# Fitting a nanobody to UPF0235 protein NIS_1507

Nonpolar side chains gain from being hidden from water, while charged groups and backbone amides are costly to bury without a partner. A binder must reconcile these demands on the target here, UPF0235 protein NIS_1507 from Campylobacterota, where the site mixes greasy and charged residues across helices, a strand and a loop.

Target sequence: MWYKIEDDQVHMFIKAQPNASKNKIAGILGDSLKIAIKAPAVEGAANKELVKFLSKTFKVAKSDIVFASGETSKRKHIVMPYNKKIDDFIKELTQ

Starting nanobody (VHH): QVQLQESGGGLVQAGGSLRLSCAASGSGILVGDMGWYRQAPGKEREFVAGITFFGDTKYADSVKGRFTISRDNAKNTVYLQMNSLKPEDTAVYYCAVEAGLGYGSGLDDPKSYDYWGQGTQVTVSS

A model of the two together, with the target as the first chain:
């Protein structure tokens, strides 16, 4: 499962794909959400760009987006506040 | 990777209505922004309407109040309900879809879309 909801937070398991021409959620791959990231394959740059993208996509403050694990790997465990935009995304994607 | 199938075009009298559909095929595909463009003979292709994954819409001024864009994410299908049709609406209508969900350069920017349909003719006679 690429997500779980606990304690008013969403946990997302994200497979980040750097060196993309633009930021986008590409789809589900197994137990991960694939996200293309317009940033070099340098850990700090890709992570920073991923946080900006998630913040704008889901209307969550960047400071509320936390790496639980995976800062140095392609499969990242991200935690952020659960909100209606995230709920709508999950419902529309998983129907 | 994404295949588009348009339907619903045809000949209609001024004041009439048509409903266009465009289905994006592919199991497990995520389709981001979807839109409709049109091209009349001798004119450049122009934006008609667009819709985000979340249902936010944008319309060209010439169609506001007459056309309604909608989508069914379960079917990866976008619709254009065209009411109060005018002869000036006569064109080939193209659907366009973004591969994946971004918030790129905007619904009315053709560079936002990765796949384009073959087009369906809409002819409005007086």
């Amino acid at each position: 499962m690429w997500y779980k909801i606990e304690d008013d937070q969403v946990h997302m398991f994200i497979k980040a794909q750097p060196n993309a021409s633009k930021n986008k959620i590409a789809g589900i791959l197994g137990d991960s959400l694939k996200i293309a990231i317009k940033a070099p394959a340098v850990e700090g740059a890709a992570n920073k760009e991923l946080v900006k993208f998630l913040s704008k996509t889901f209307k969550v403050a960047k400071s509320d987006i936390v790496f639980a694990s995976g800062e140095t790997s392609k499969r990242k465990h991200i935690v952020m506040p659960y909100n209606k935009k995230i709920d709508d995304f999950i419902k529309e994607l998983t129907q | 990777q994404v295949q588009l199938q348009e339907s619903g075009g045809g000949l209609v009298q001024a004041g009439g209505s048509l409903r266009l559909s465009c289905a994006a095929s592919g199991s497990g595909i995520l389709v981001g922004d979807m839109g409709w463009y049109r091209q009349a003979p001798g004119k450049e292709r122009e934006f008609v309407a667009g819709i985000t994954f979340f249902g936010d819409t944008k319309y060209a001024d010439s169609v506001k109040g007459r056309f309604t864009i909608s989508r069914d994410n379960a079917k990866n299908t976008v619709y254009l309900q065209m009411n109060s049709l005018k002869p000036e609406d006569t064109a080939v209508y193209y659907c366009a879809v973004e591969a994946g969900l971004g918030y790129g350069s905007g619904l009315d920017d053709p560079k936002s879309y990765d796949y384009w349909g073959q087009g369906t003719q809409v002819t409005v006679s007086s």

None of these binders has been made or assayed, so every structure and outcome is a computed prediction. Numbering runs sequentially along each chain and follows no antibody scheme. Each variant is built on and compared with the reference, the best design so far.

## CDR2 and CDR3 against the helices

Is binding impaired by F54E? Yes, it is predicted to be greatly impaired. In the starting design, binder F54 in CDR2 rests against target K85 and F89, whereas the glutamate variant has no reliable modelled pose. The likely cause is that a nonpolar ring suits this surface and a carboxylate is costly to bury there, even near a lysine.

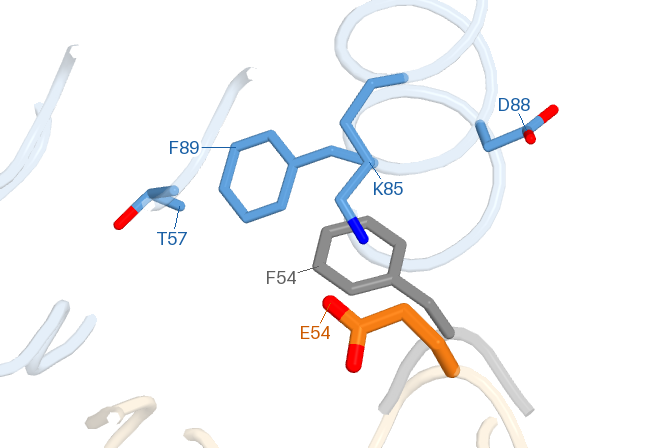
Close-up of F54E with target T57, K85, D88 and F89, showing the old side chain in gray, the new one in orange and the target's residues in blue. Each close-up shows one of several predicted models, with close polar atoms joined by dashes; some don't hold up in repeat predictions, and the text doesn't count them.

Does the binder bind the target better with Y103V? Yes, better, in the prediction. At this CDR3 position, valine lies against target F53 and K56 just as tyrosine does, suggesting that the large ring is unnecessary. The gain comes despite the loss of a salt bridge from binder D114 to target K22, and the contacts do not explain it. Y103V enters the reference.

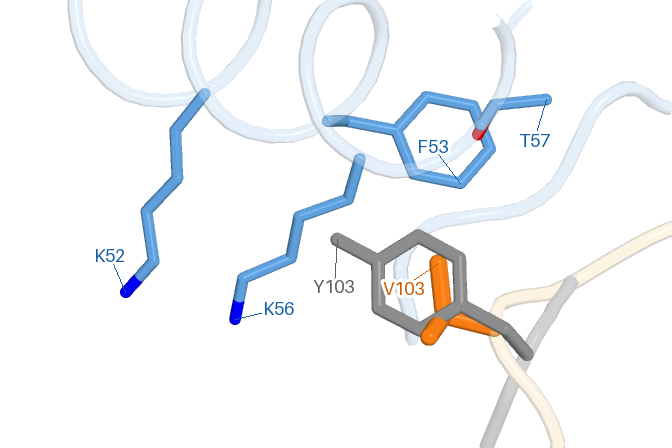
Close-up of Y103V with target K52, F53, K56 and T57.

## Along the strand and the neighbouring helices

How is L30I predicted to affect complex formation? It leaves it essentially unaffected. In CDR1, isoleucine keeps leucine's packing against target G27 and L93 and adds a backbone hydrogen bond with target A26. Elsewhere, the backbones of binder G28 and target I28 pair up, and binder F53 reaches target L93. These additions bring no clear benefit, and the reference keeps leucine.

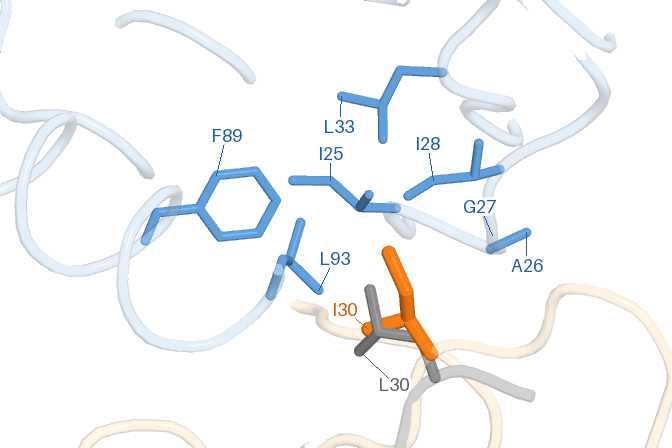
Close-up of L30I with target I25, A26, G27, I28, L33, F89 and L93.

What is the expected affinity change for the G102N variant? An increase. Glycine at this CDR3 position only grazes target N23, K24 and F53, while asparagine forms a hydrogen bond to the backbone of N23. Binder E98 also gains a salt bridge with target K22. A small amide appears well suited to this exposed backbone, and G102N is carried forward.

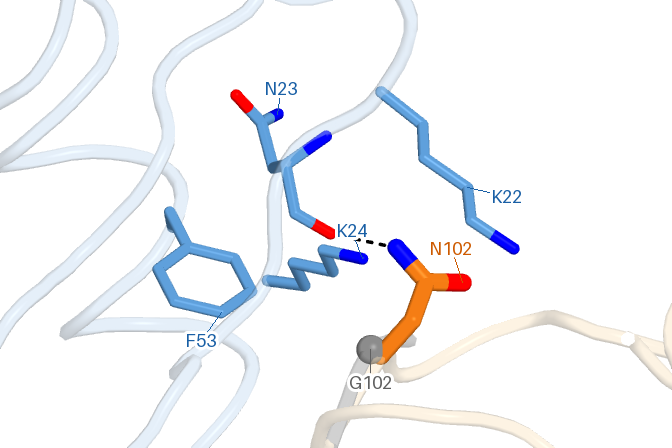
Close-up of G102N with target K22, N23, K24 and F53.

If we swap in the L30F/N102G/V103D variant, does the binder hold onto the target any differently? Yes, it is predicted to hold on better. Where binder L30 touches target I25, G27 and L93, phenylalanine sits against the helix bearing F89, E92 and L93. Returning to glycine gives up the hydrogen bond to target N23, and binder D103 adds target F53 to valine's contacts with K56 and T57.

CDR2 shifts too: binder F53 reaches target D88, and binder F54 trades target F89 for T57 and F58. Framework residue N73 of the binder loses its hydrogen bond to target E92. Improved packing on the helices may outweigh the lost bonds, but no single substitution can be credited. All three pass into the reference.

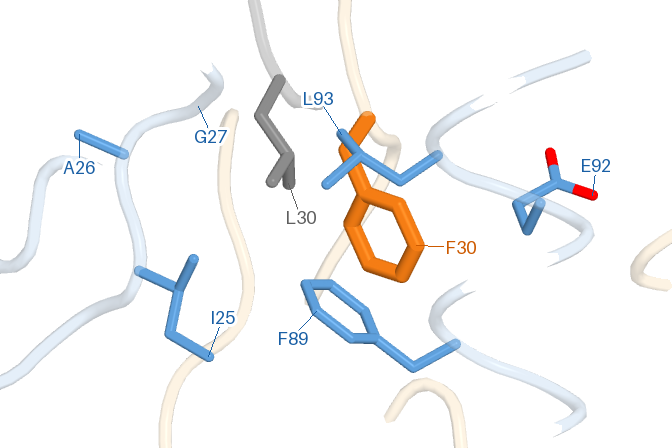
Close-up of L30F with target I25, A26, G27, F89, E92 and L93.

Is binding impaired by F30Y? Yes, severely, according to the model. Tyrosine keeps contact with target L93 but leaves F89 and E92 for A26 and G27. Its hydroxyl is the only chemical difference, so the spot that phenylalanine occupies probably lacks either room or a partner for that group. F30 stays.

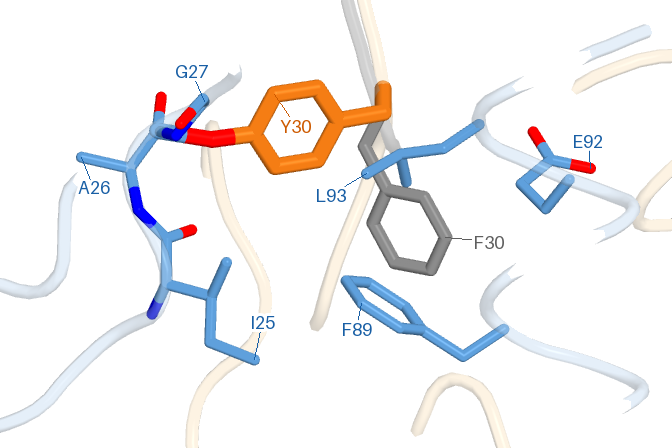
Close-up of F30Y with target I25, A26, G27, F89, E92 and L93.

Does the binder bind the target better with E98D? No, predicted binding is about the same. Binder E98 in CDR3 lies against target K22 and K24 and forms a salt bridge with K22, while the shorter aspartate pairs with both lysines. Flexible lysines can presumably adjust to either acid, and exposed ion pairs often add little because water competes for them. The reference keeps E98.

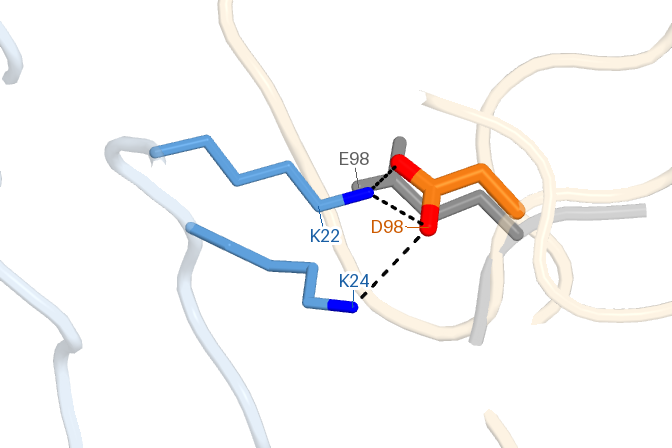
Close-up of E98D with target K22 and K24.

What is the predicted outcome of L101Q for complex formation? It is disfavoured. Binder L101 in CDR3 makes a backbone hydrogen bond with target I25, and its side chain nestles among I25, T57, F58 and F89. Glutamine preserves the bond but loses the packing.

The neighbours rearrange as well. Binder F30 moves from target F89 and E92 to A26 and G27, binder F53 leaves target D88, and binder F54 picks up target F89. A polar amide seems a poor replacement in this largely hydrophobic pocket, and leucine remains.

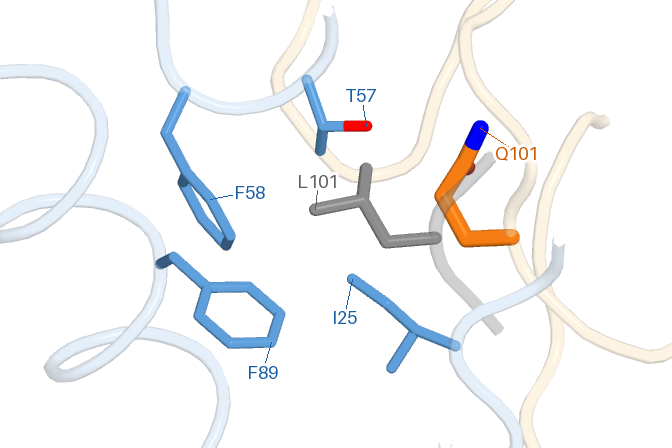
Close-up of L101Q with target I25, T57, F58 and F89.

## CDR3 near the lysines, and the CDR1 side

What is the expected affinity change for the G102Y/D103S/G106L variant? A large decrease. In the reference, binder G102 skims the target, D103 lies against target F53, K56 and T57, and G106 has no lasting contact. The variant cannot be placed on the target with confidence. Replacing two glycines with bulky residues could crowd the interface or reshape CDR3, but those effects cannot be separated from the loss of aspartate. None is kept.

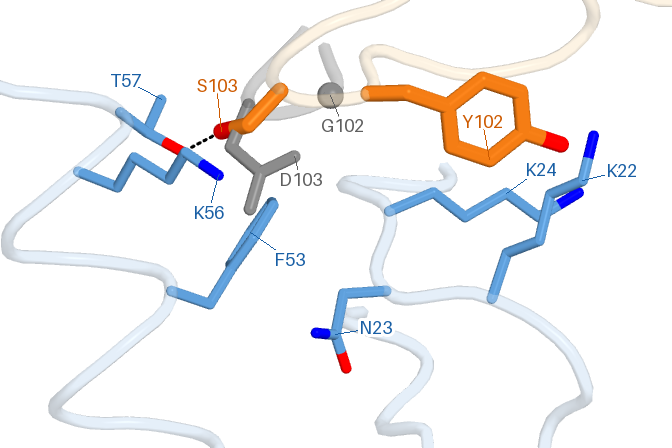
Close-up of D103S and G102Y with target K22, N23, K24, F53, K56 and T57.

If we swap in the E98Y/A99Q/S105E variant, does the binder hold onto the target any differently? Yes, its predicted hold is much weaker. Binder Y98 still touches target K24 but cannot make glutamate's salt bridge with K22. Binder Q99 loses the backbone hydrogen bond that alanine makes to K24, and binder D114 loses its salt bridge with the same lysine.

There are gains: binder E105 forms a salt bridge with target K56, which serine hardly reaches, and binder D109 and S112 make polar contacts with target K22. These apparently cannot offset the disruption around K24, though no one substitution can be blamed. The reference stands.

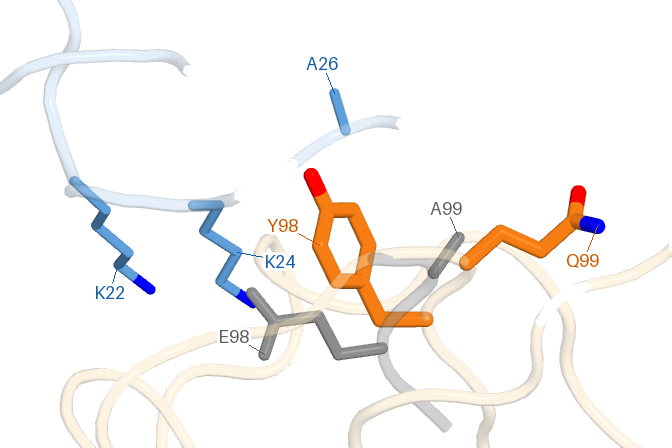
Close-up of E98Y and A99Q with target K22, K24 and A26.

Is binding impaired by F30W? Yes, the prediction is far worse. Tryptophan retains target F89 and L93, loses E92 and spreads onto I25, A26 and G27. Touching more of the target does not ensure a better fit. Together with the tyrosine result, this suggests a space that accepts phenylalanine but not a larger, partly polar ring. F30 is retained.

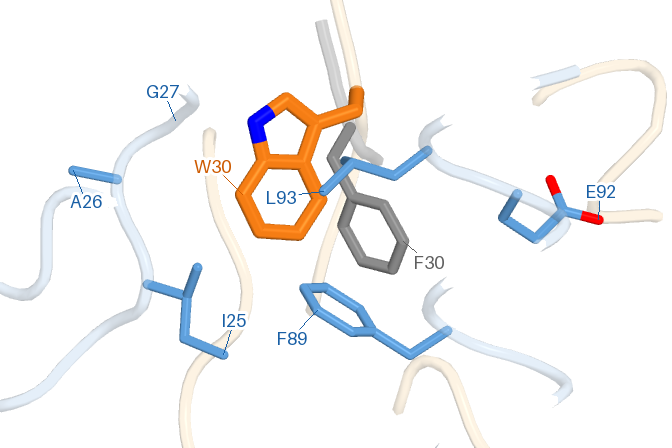
Close-up of F30W with target I25, A26, G27, F89, E92 and L93.

Does the binder bind the target better with G102H? No, it is predicted to bind much worse. Glycine brushes target N23, K24, F53 and T57, while histidine leans on K24 without making asparagine's hydrogen bond to N23. Since asparagine helps in an earlier reference, a side chain can fit here, but a ring may be too bulky or strain the loop. Glycine stays.

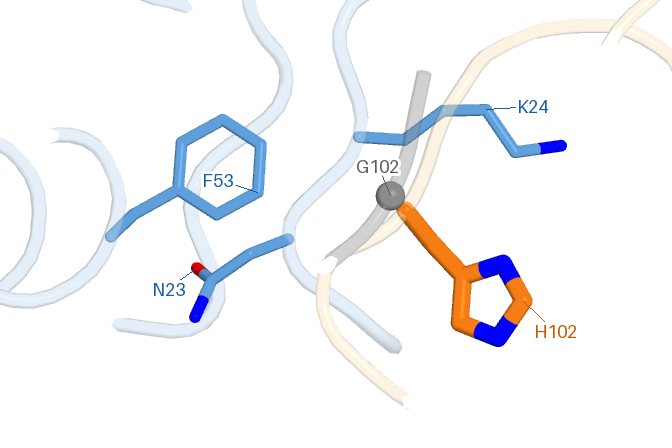
Close-up of G102H with target N23, K24 and F53.

How is S105Q/G106Q/D114W predicted to affect complex formation? It is disfavoured. Binder Q105, like serine, scarcely touches target K56, and binder Q106 only grazes target K22 and K38. Binder W114 gives up aspartate's salt bridge with target K24 and finds no stable contact, although binder E98 now pairs with that lysine. The added bulk seems to buy little, but the cause of the decline is not isolated. The variant is set aside.

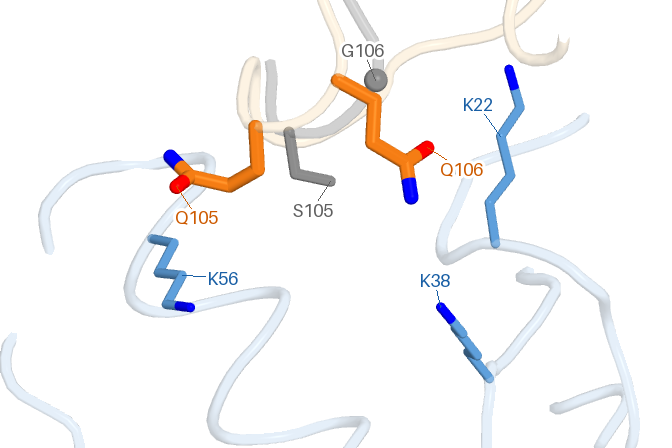
Close-up of G106Q and S105Q with target K22, K38 and K56.

What is the expected affinity change for the D103I variant? A steep decrease. Isoleucine keeps aspartate's contacts with target F53 and K56 but loses T57. Elsewhere, binder F30 trades target E92 for I25, binder F53 leaves target D88, and binder E98 loses its salt bridge with target K22. New packing by binder F54 and N73 does not compensate.

Aspartate may benefit from the positive charge of K56, although no salt bridge is modelled. Valine's advantage over tyrosine in an earlier reference argues against a simple ban on nonpolar residues, so size may matter too. D103 remains.

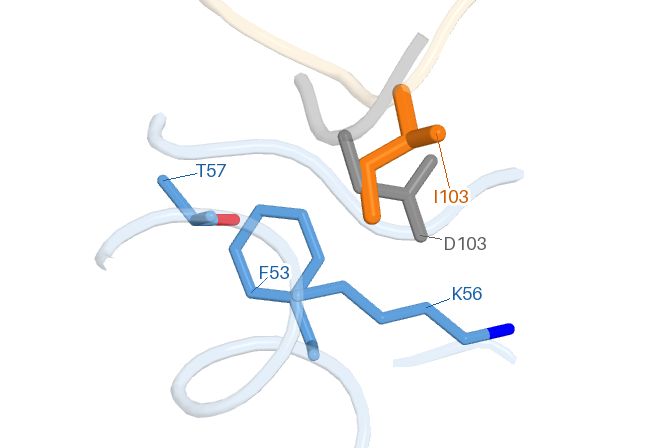
Close-up of D103I with target F53, K56 and T57.

## The rim and the pocket

If we swap in the V31I/K111D/S112T variant, does the binder hold onto the target any differently? Yes, the model has it holding on better. Binder position 31 in CDR1 makes no steady contact with either side chain. In CDR3, D111 gains a backbone hydrogen bond to target K22, where the lysine it replaces has no lasting contact, and T112 touches K22 more lightly than serine does. Binder E98 loses its salt bridge with K22.

Turning a positive charge into a negative one beside the target's lysines is a plausible source of the gain, but it is not tested alone. All three substitutions join the reference.

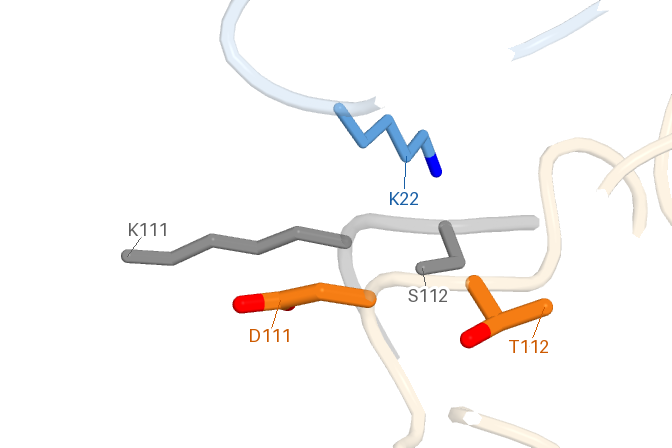
Close-up of S112T and K111D with target K22.

Is binding impaired by L101Q in this updated reference? Yes, it is again predicted to be impaired. Glutamine keeps the backbone bond with target I25 but loses leucine's packing on I25, T57, F58 and F89. Binder F30 again slides from target F89 and E92 to A26 and G27, while binder F53 exchanges target D88 for L93. The repeat suggests that leucine both fills the pocket and helps seat the neighbouring rings, and L101 is kept.

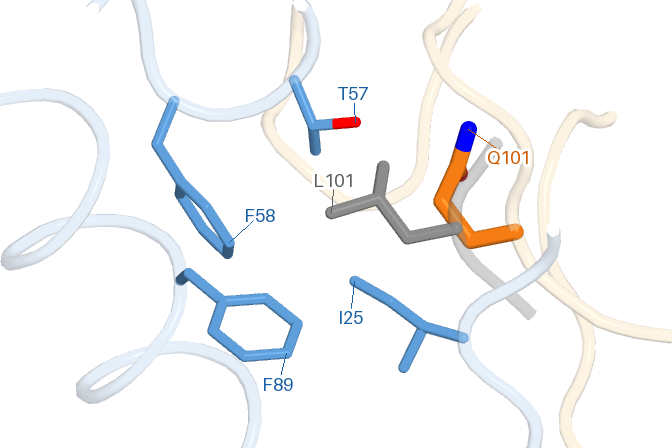
Close-up of L101Q with target I25, T57, F58 and F89.

## What this target wants from a binder

The best design carries L30F/V31I/Y103D/K111D/S112T relative to the start. It is predicted to bind far better than the starting nanobody, with a confidently modelled interface.

Final sequence: QVQLQESGGGLVQAGGSLRLSCAASGSGIFIGDMGWYRQAPGKEREFVAGITFFGDTKYADSVKGRFTISRDNAKNTVYLQMNSLKPEDTAVYYCAVEAGLGDGSGLDDPDTYDYWGQGTQVTVSS

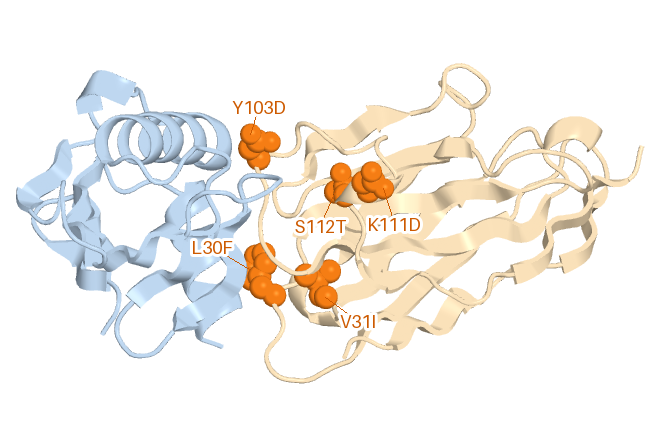
The whole final complex, with the target in pale blue, the binder in pale orange and the side chains that differ from the start as orange spheres.

The predictions favour a hydrophobic core built from all three CDRs. Binder L101 fills the pocket of target I25, T57, F58 and F89, binder F54 covers target T57, F58 and K85, and binder F30 meets target F89, E92 and L93. Binder F53, which is never varied, lies on target D88, F89 and E92. Backbone hydrogen bonds from binder A99 to target K24 and from binder L101 to target I25 align CDR3 with the strand.

Around that core, the predictions favour compact residues: glycine or asparagine at binder position 102, and aspartate at 103. Acidic residues at binder positions 98, 111 and 114 suit the region of target K22 and K24, with either acid serving at 98, though individual salt bridges to K22 can be lost in variants that improve.

They disfavour glutamate at binder position 54, glutamine at 101, tyrosine or tryptophan at 30, histidine at 102 and isoleucine at 103. Extra contacts are a poor guide on their own, and the favoured designs are those whose side chains match the size and polarity of each spot.